The target was an aspartyl-phosphate phosphatase of the Spo0E family from Bacillaceae.

Target sequence: MKEKASYEKQQVQLEKLREKMVSAALTHGIHHPIVLHYSKQVDAKHNLLMEMAKEQKVNSNLTDCQMV

Starting minibinder sequence: MKVRISEELLEKILRKKSQMSGQTSDILEILYKVFKQNPISDIDEVRKMIKVLLKMAPSYEPDEMKRVLDEILEEIEELAEKQNN

Predicted complex (target, then binder):
Amino acid sequence: MKEKASYEKQQVQLEKLREKMVSAALTHGIHHPIVLHYSKQVDAKHNLLMEMAKEQKVNSNLTDCQMV
Amino acid sequence: MKVRISEELLEKILRKKSQMSGQTSDILEILYKVFKQNPISDIDEVRKMIKVLLKMAPSYEPDEMKRVLDEILEEIEELAEKQNN
Repeated sequence: MKEKASYEKQQVQLEKLREKMVSAALTHGIHHPIVLHYSKQVDAKHNLLMEMAKEQKVNSNLTDCQMV
Repeated sequence: MKVRISEELLEKILRKKSQMSGQTSDILEILYKVFKQNPISDIDEVRKMIKVLLKMAPSYEPDEMKRVLDEILEEIEELAEKQNN
């Protein structure tokens, strides 16, 4: 429904994944498989956020500037 | 290509860590522990590790963490050149 609220929810989830990644690296070492697991989730969430931001910018341009 | 992490660089990492707090301080703690435990590293593995650490950087301090880690990596690359030439 609201793209901005969904974006903010994904951003909060990304920050939580980063916190888990730090905690895992401190506890188990940076080379532990669980750190790699969180790193892949961070990548996926980051890519999702980038895609969402591009879609919002394109839609905003269609309403505001795309008339050019 | 192998590089030995100097005691000077370890001290610099601890100093930068002390200037930070929370998650960013923890990121530098991770780096310190890796080099303290295994001071001889492959430069390609160090570059990969720096990229992993950058993924951990919180959104509220992304530029500072990147600047600090890039500076440390540059010093490591200079050490590698000196030690292998």

All structures and binding outcomes described here were computed, and none was measured.

The first variant carried P62A, at a helix 4 position of the binder with no persistent target contact. It ranked higher than the start and became the working design. Ala62 made no lasting contact either, but binder Ile27 now rested against target Val22. The benefit was probably indirect, perhaps because alanine suits a helix better than proline does.

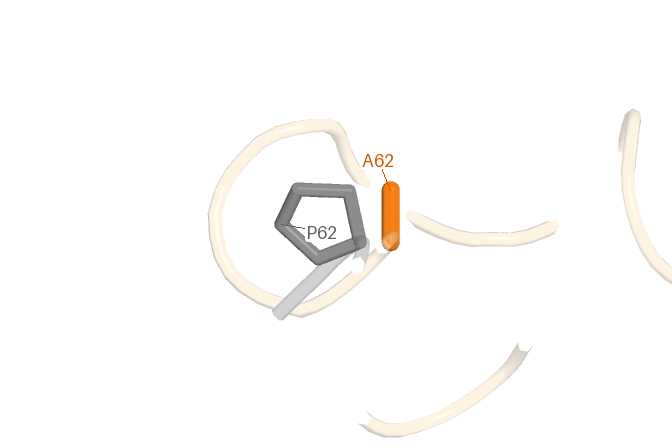
P62A, with the old side chain in gray and the new in orange; target residues, blue in close-ups, are too distant to appear here. In every panel, a dashed line is a polar contact in that particular model; the discussion ignores those that don't recur across predictions.

V52L, S59T and D70S were introduced together. Binder Val52 in helix 3 had touched target Ile30, loop residue Ser59 had hydrogen-bonded to target Glu15 and Arg18, and Asp70 had no stable partner on the target. The combination was predicted to improve binding and was carried forward. The longer Leu52 additionally reached target Met21, Thr59 added a hydrogen bond to target Gln11, and Ser70 stayed outside the interface. Either greater hydrophobic burial or the extended polar network could have helped.

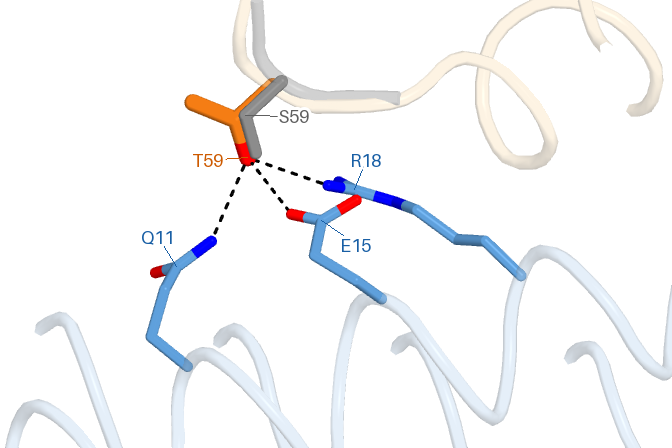
S59T with target Gln11, Glu15 and Arg18.

The next variant combined S25A, T59E and A80Y. Of the original residues, only Thr59 engaged the target, at Gln11, Glu15 and Arg18. The variant ranked lower and was set aside. Glu59 formed a salt bridge with target Arg18, but lost the side-chain hydrogen bonds to Gln11 and Glu15 and put a negative charge near Glu15. Repulsion was a plausible cause, although T59E was not tested alone.

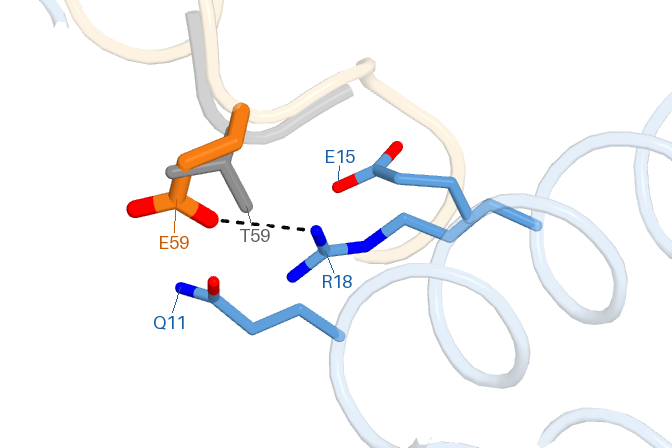
T59E beside target Gln11, Glu15 and Arg18.

I30F, M56I and A57W were then applied. Binder Ile30 in helix 2 had contacted target Val22, Ala25, Leu26 and Ile30; Met56 had covered target Met21, Val22 and Ile30; and the Ala57 backbone had hydrogen-bonded to target Arg18. The variant was far inferior by the score, and no reliable binding geometry emerged. Larger or differently branched side chains may have disrupted a close fit.

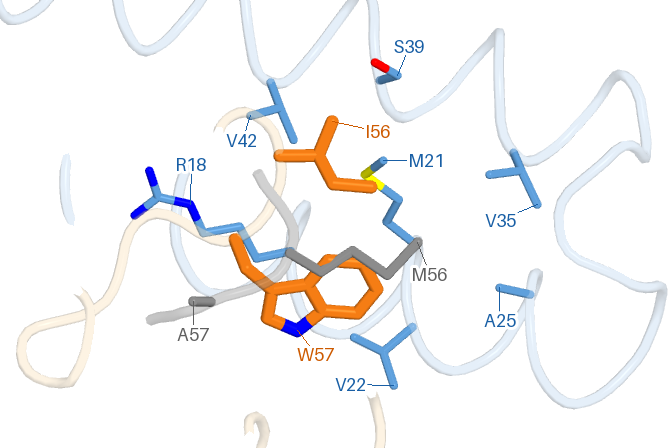
M56I and A57W, overlaid on the earlier pose, near target Arg18, Met21, Val22 and Ala25.

K2P replaced a lysine in the binder's first strand that had no regular target contact. It was predicted to impair binding. Pro2 also lay outside the interface, so the contacts offered no explanation, though proline may have disturbed the strand.

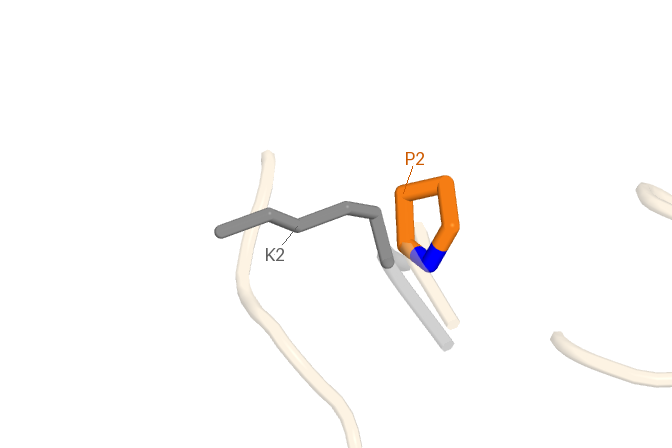
K2P, with no target residue close enough to draw.

E29I, M49K and L53I were made together. Binder Glu29 had lain against target Leu26, and Met49 and Leu53 against target Ile30. This variant ranked far lower and could not be placed on the target with confidence. A charged lysine beside hydrophobic target Ile30 may have been costly, but its effect was not separable from the others.

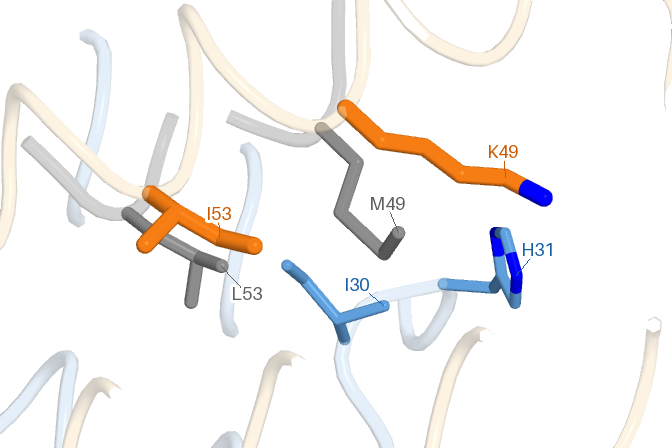
M49K and L53I with target Ile30 and His31.

L52Y exchanged the binder leucine that touched target Met21 and Ile30 for an aromatic residue. The modelled interaction got much weaker. Tyr52 nevertheless kept those contacts and reached target Val35 and Ser39, while binder Lys55 gained contact with target Val42. The added contacts did not explain the loss; possibly a site that accepted valine and leucine could not comfortably bury a large ring with a polar hydroxyl.

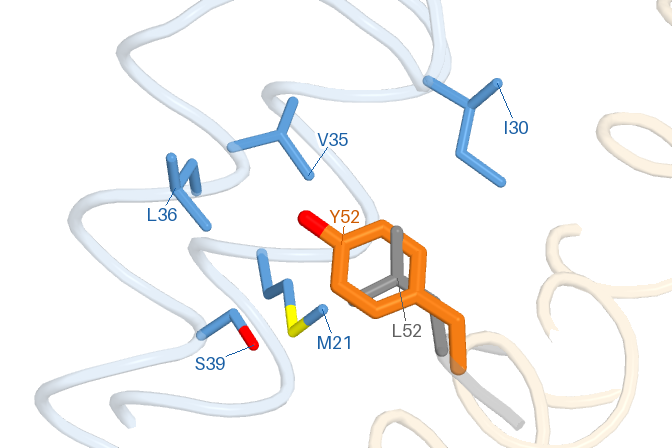
L52Y among target Met21, Ile30, Val35, Leu36 and Ser39.

N38E altered a binder loop residue with no sustained target contact. The ranking was essentially unchanged, and the mutation was not kept. Glu38 found no partner on the target, which probably made its charge unimportant.

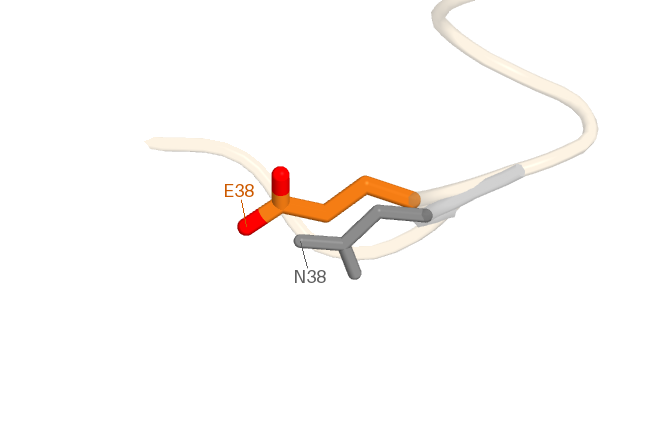
N38E, with no target residue in drawing range.

Another variant combined Q23A, D26N and L53N. Binder Gln23 had touched target Glu19 and Val22, Asp26 had touched target Val22 and Leu26, and Leu53 had met target Ile30. The set was predicted to diminish binding greatly. The binder adopted a different pose, in which the Ala23 backbone hydrogen-bonded to target Asp43 and Asn53 only grazed target Leu36. Asn26 lay against target Met21 and Val42 and hydrogen-bonded to Ser39 and Asp43. These polar bonds apparently did not make up for the original packing.

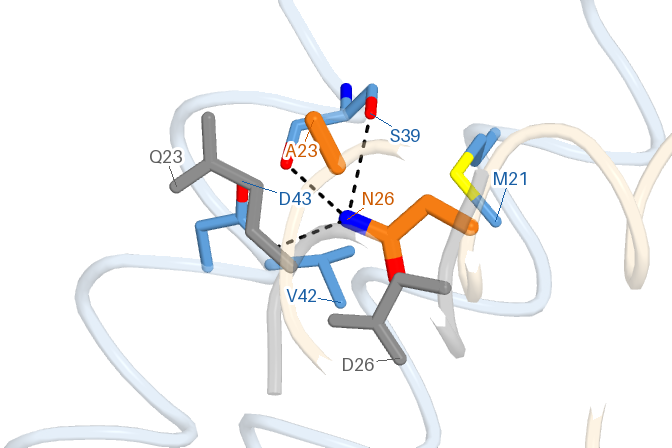
D26N and Q23A with target Met21, Ser39, Val42 and Asp43, the old binder overlaid on the new pose.

S25A was next tested alone, at a helix 2 serine that did not consistently touch the target. It ranked about level with the working design and was not retained. Ala25 gained no contact, and binder Ile27 lost its contact with target Val22. This suggested that the earlier decline with S25A owed more to T59E or A80Y.

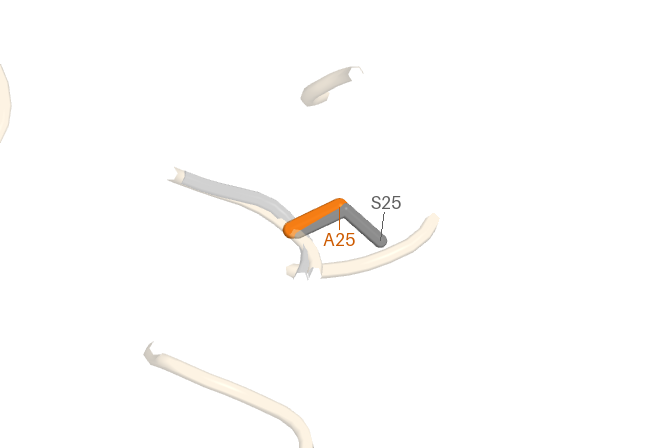
S25A, with no target residue near enough to show.

E29Q removed the charge from a binder residue lying against target Leu26. Predicted binding stayed much the same, and the working design kept Glu29. Gln29 preserved the contact, and binder Lys33 gained a hydrogen bond to the backbone of target Leu26. The negative charge therefore seemed dispensable.

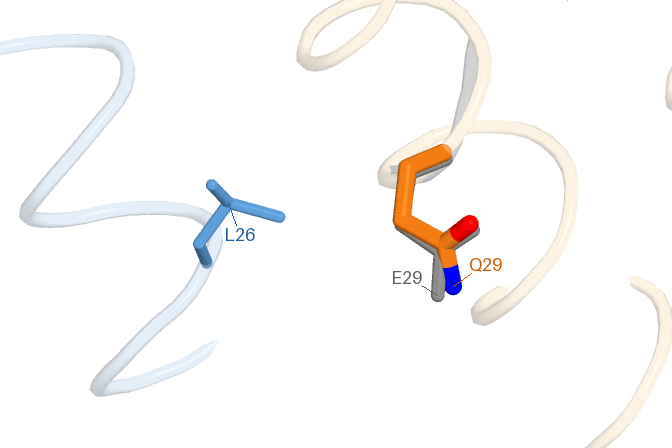
E29Q beside target Leu26.

E8S shortened a residue in binder helix 1 that had no stable target contact. It made no appreciable difference to the ranking and was not adopted. Ser8 likewise remained outside the interface.

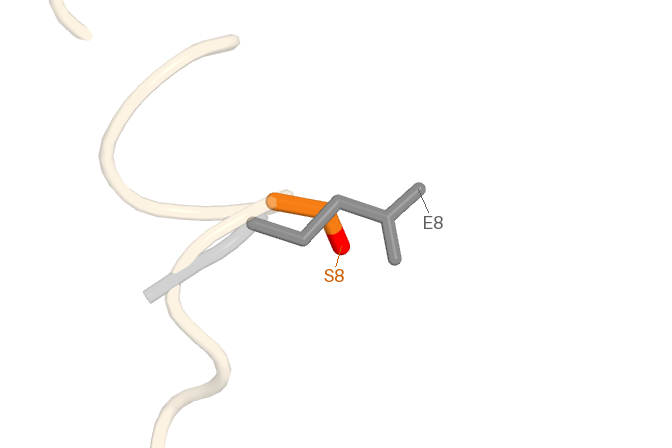
E8S, with the target too distant to draw.

K55Y replaced a helix 3 lysine that formed a salt bridge with target Asp43, a hydrogen bond to Ser39 and a backbone hydrogen bond to Arg18. The variant was predicted to impair binding severely, and its placement on the target was uncertain. Tyrosine could not supply the positive charge, and its ring may also have fitted poorly.

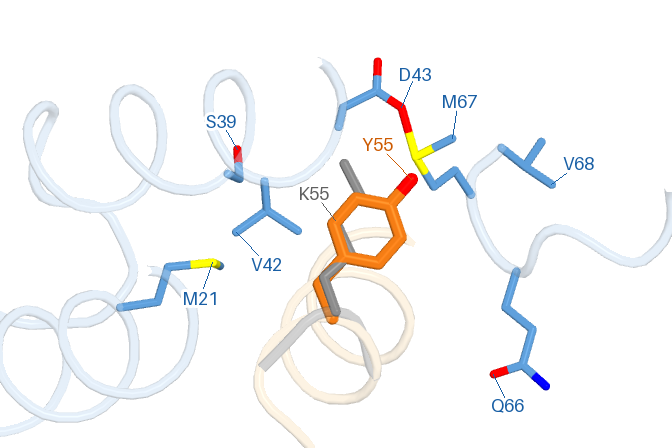
K55Y with target residues including Met21, Ser39, Val42 and Asp43.

I30L, K33F and A57M followed. Binder Ile30 had sat among target Val22, Ala25, Leu26 and Ile30, Lys33 had only brushed target Leu26, and Ala57 had bonded through its backbone to target Arg18. The variant ranked far below the working design and yielded no dependable pose. Both variants that altered binder Ile30 also enlarged Ala57, so a shape requirement at either position remained possible.

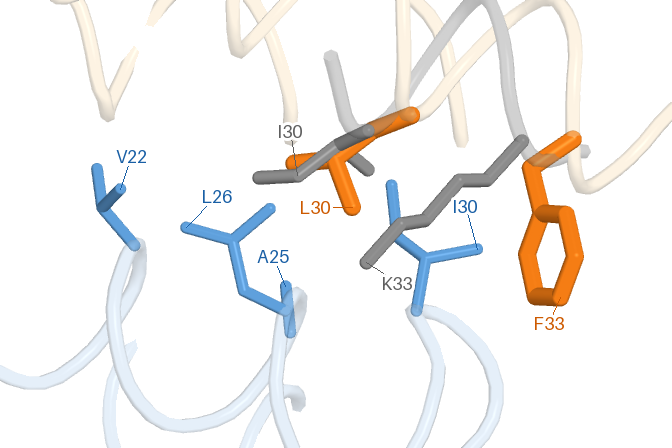
I30L and K33F with target Val22, Ala25, Leu26 and Ile30.

S70D restored the starting residue at a helix 4 position without lasting target contact. The modelled interaction was about as strong as before, and Ser70 stayed in the working design. Asp70 again did not engage the target, implying that the earlier gain came from V52L, S59T or both.

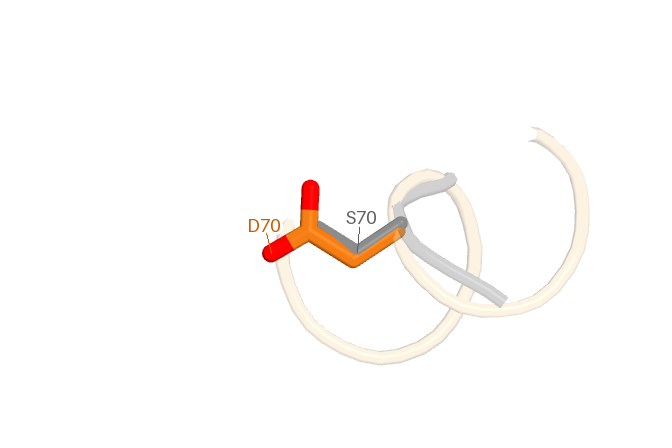
S70D, with no target residue close enough to appear.

M56V shortened the binder side chain that spanned target Met21, Val22 and Ile30. It was far inferior by the score, with no trustworthy arrangement of the complex. Valine, although hydrophobic, probably lacked the reach and flexibility of methionine, and its β-branching is less suited to a helix. The isoleucine tried earlier shared that branching.

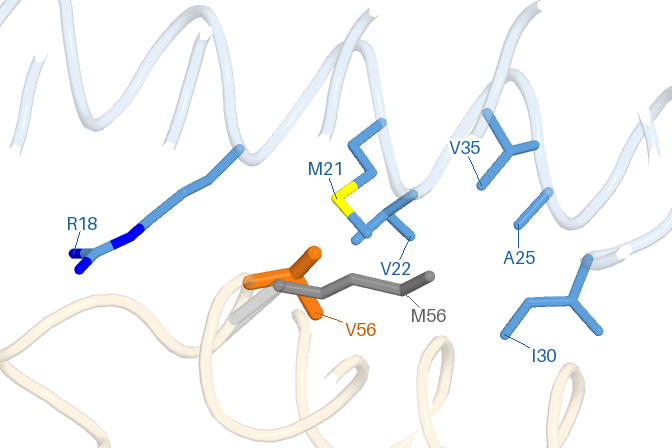
M56V with target residues including Met21, Val22, Ala25 and Ile30.

K55Q put a neutral amide in place of the binder lysine that engaged target Arg18, Ser39 and Asp43. The modelled interaction got weaker. Gln55 retained hydrogen bonds to target Arg18 and Ser39 and added contacts with Met21 and the Ser39 backbone, but the salt bridge to Asp43 was gone. Neutral hydrogen bonding seemed to preserve the pose, as tyrosine had not, without fully replacing the charge pair.

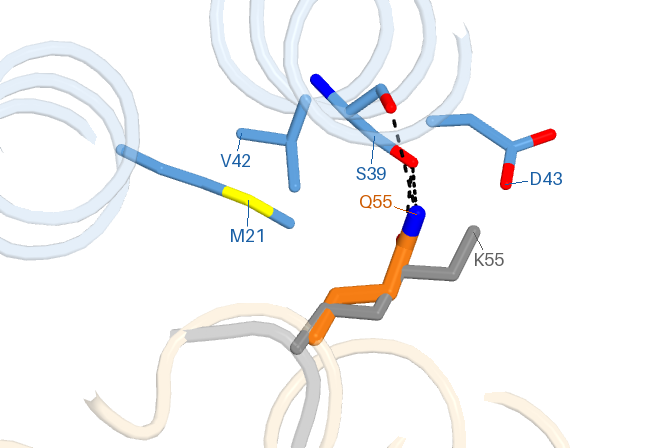
K55Q with target Met21, Ser39, Val42 and Asp43.

M56Q substituted a polar residue of similar length for the binder methionine on target Met21, Val22 and Ile30. It was predicted to diminish binding sharply, and the binder could not be reliably positioned. Together with M56V, this suggested that the site required both reach and hydrophobic character.

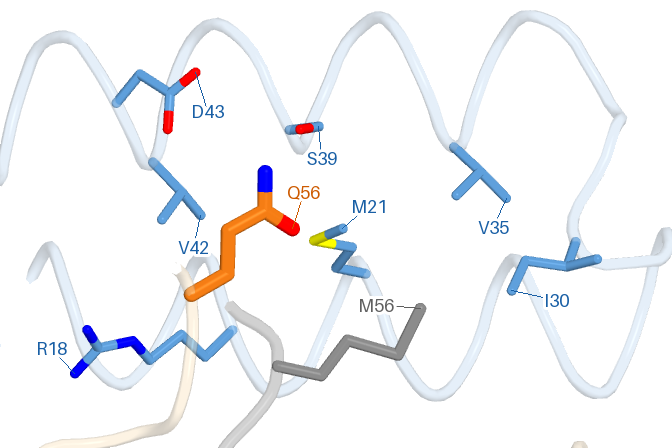
M56Q, overlaid on the earlier pose, near target Arg18, Met21, Ile30 and Val35.

I27T, M49K and K55R were tested together. Binder Ile27 had touched target Val22, Met49 had touched target Ile30, and Lys55 had bonded to target Arg18, Ser39 and Asp43. The variant ranked far lower and gave no well-defined complex. Added polarity at the hydrophobic positions was a plausible cause, and M49K had appeared in an earlier large loss. Arginine kept the positive charge, but whether it would be tolerated alone remained unknown.

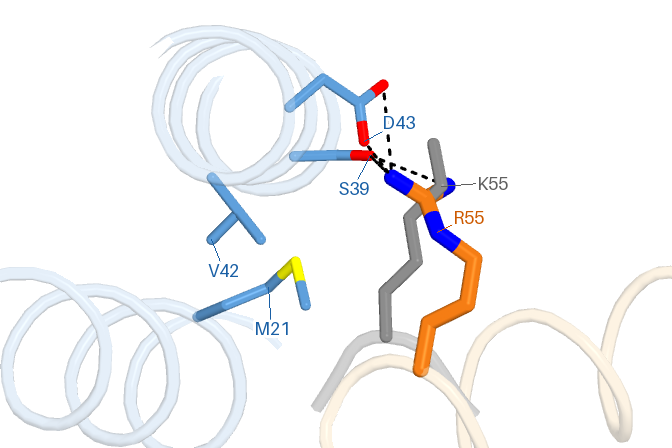
K55R with target Met21, Ser39, Val42 and Asp43.

The best design overall carried V52L, S59T, P62A and D70S. It ranked far higher than the start, and its interface was predicted with confidence.

Final sequence: MKVRISEELLEKILRKKSQMSGQTSDILEILYKVFKQNPISDIDEVRKMIKLLLKMAPTYEADEMKRVLSEILEEIEELAEKQNN

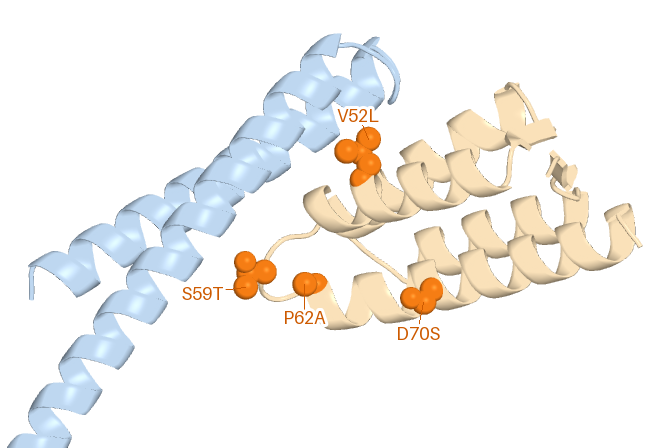
The final complex, with the target in pale blue, the binder in pale orange and side chains that differ from the start as orange spheres.

The predictions favored a binder that covered target Met21, Val22, Ala25, Leu26 and Ile30 with nonaromatic hydrophobic side chains, here Ile27, Ile30, Met49, Leu52, Leu53 and Met56, flanked by binder Gln23, Asp26 and Glu29. Single mutations supported a long, flexible, nonpolar residue at position 56 and leucine over tyrosine at 52, whereas evidence for the other hydrophobic positions came from contacts and combined mutations. The preferred polar partners were lysine at 55, pairing with target Asp43 and Ser39, and a loop offering the Ala57 backbone to target Arg18 and a small hydroxyl residue, Thr59, to target Gln11, Glu15 and Arg18. Away from the interface, alanine was favored over proline at binder position 62, and lysine over proline at 2. The predictions argued against shortening Met56 or making it polar, against neutralizing Lys55 and, less certainly, against an acid near target Glu15 or polar side chains facing target Ile30.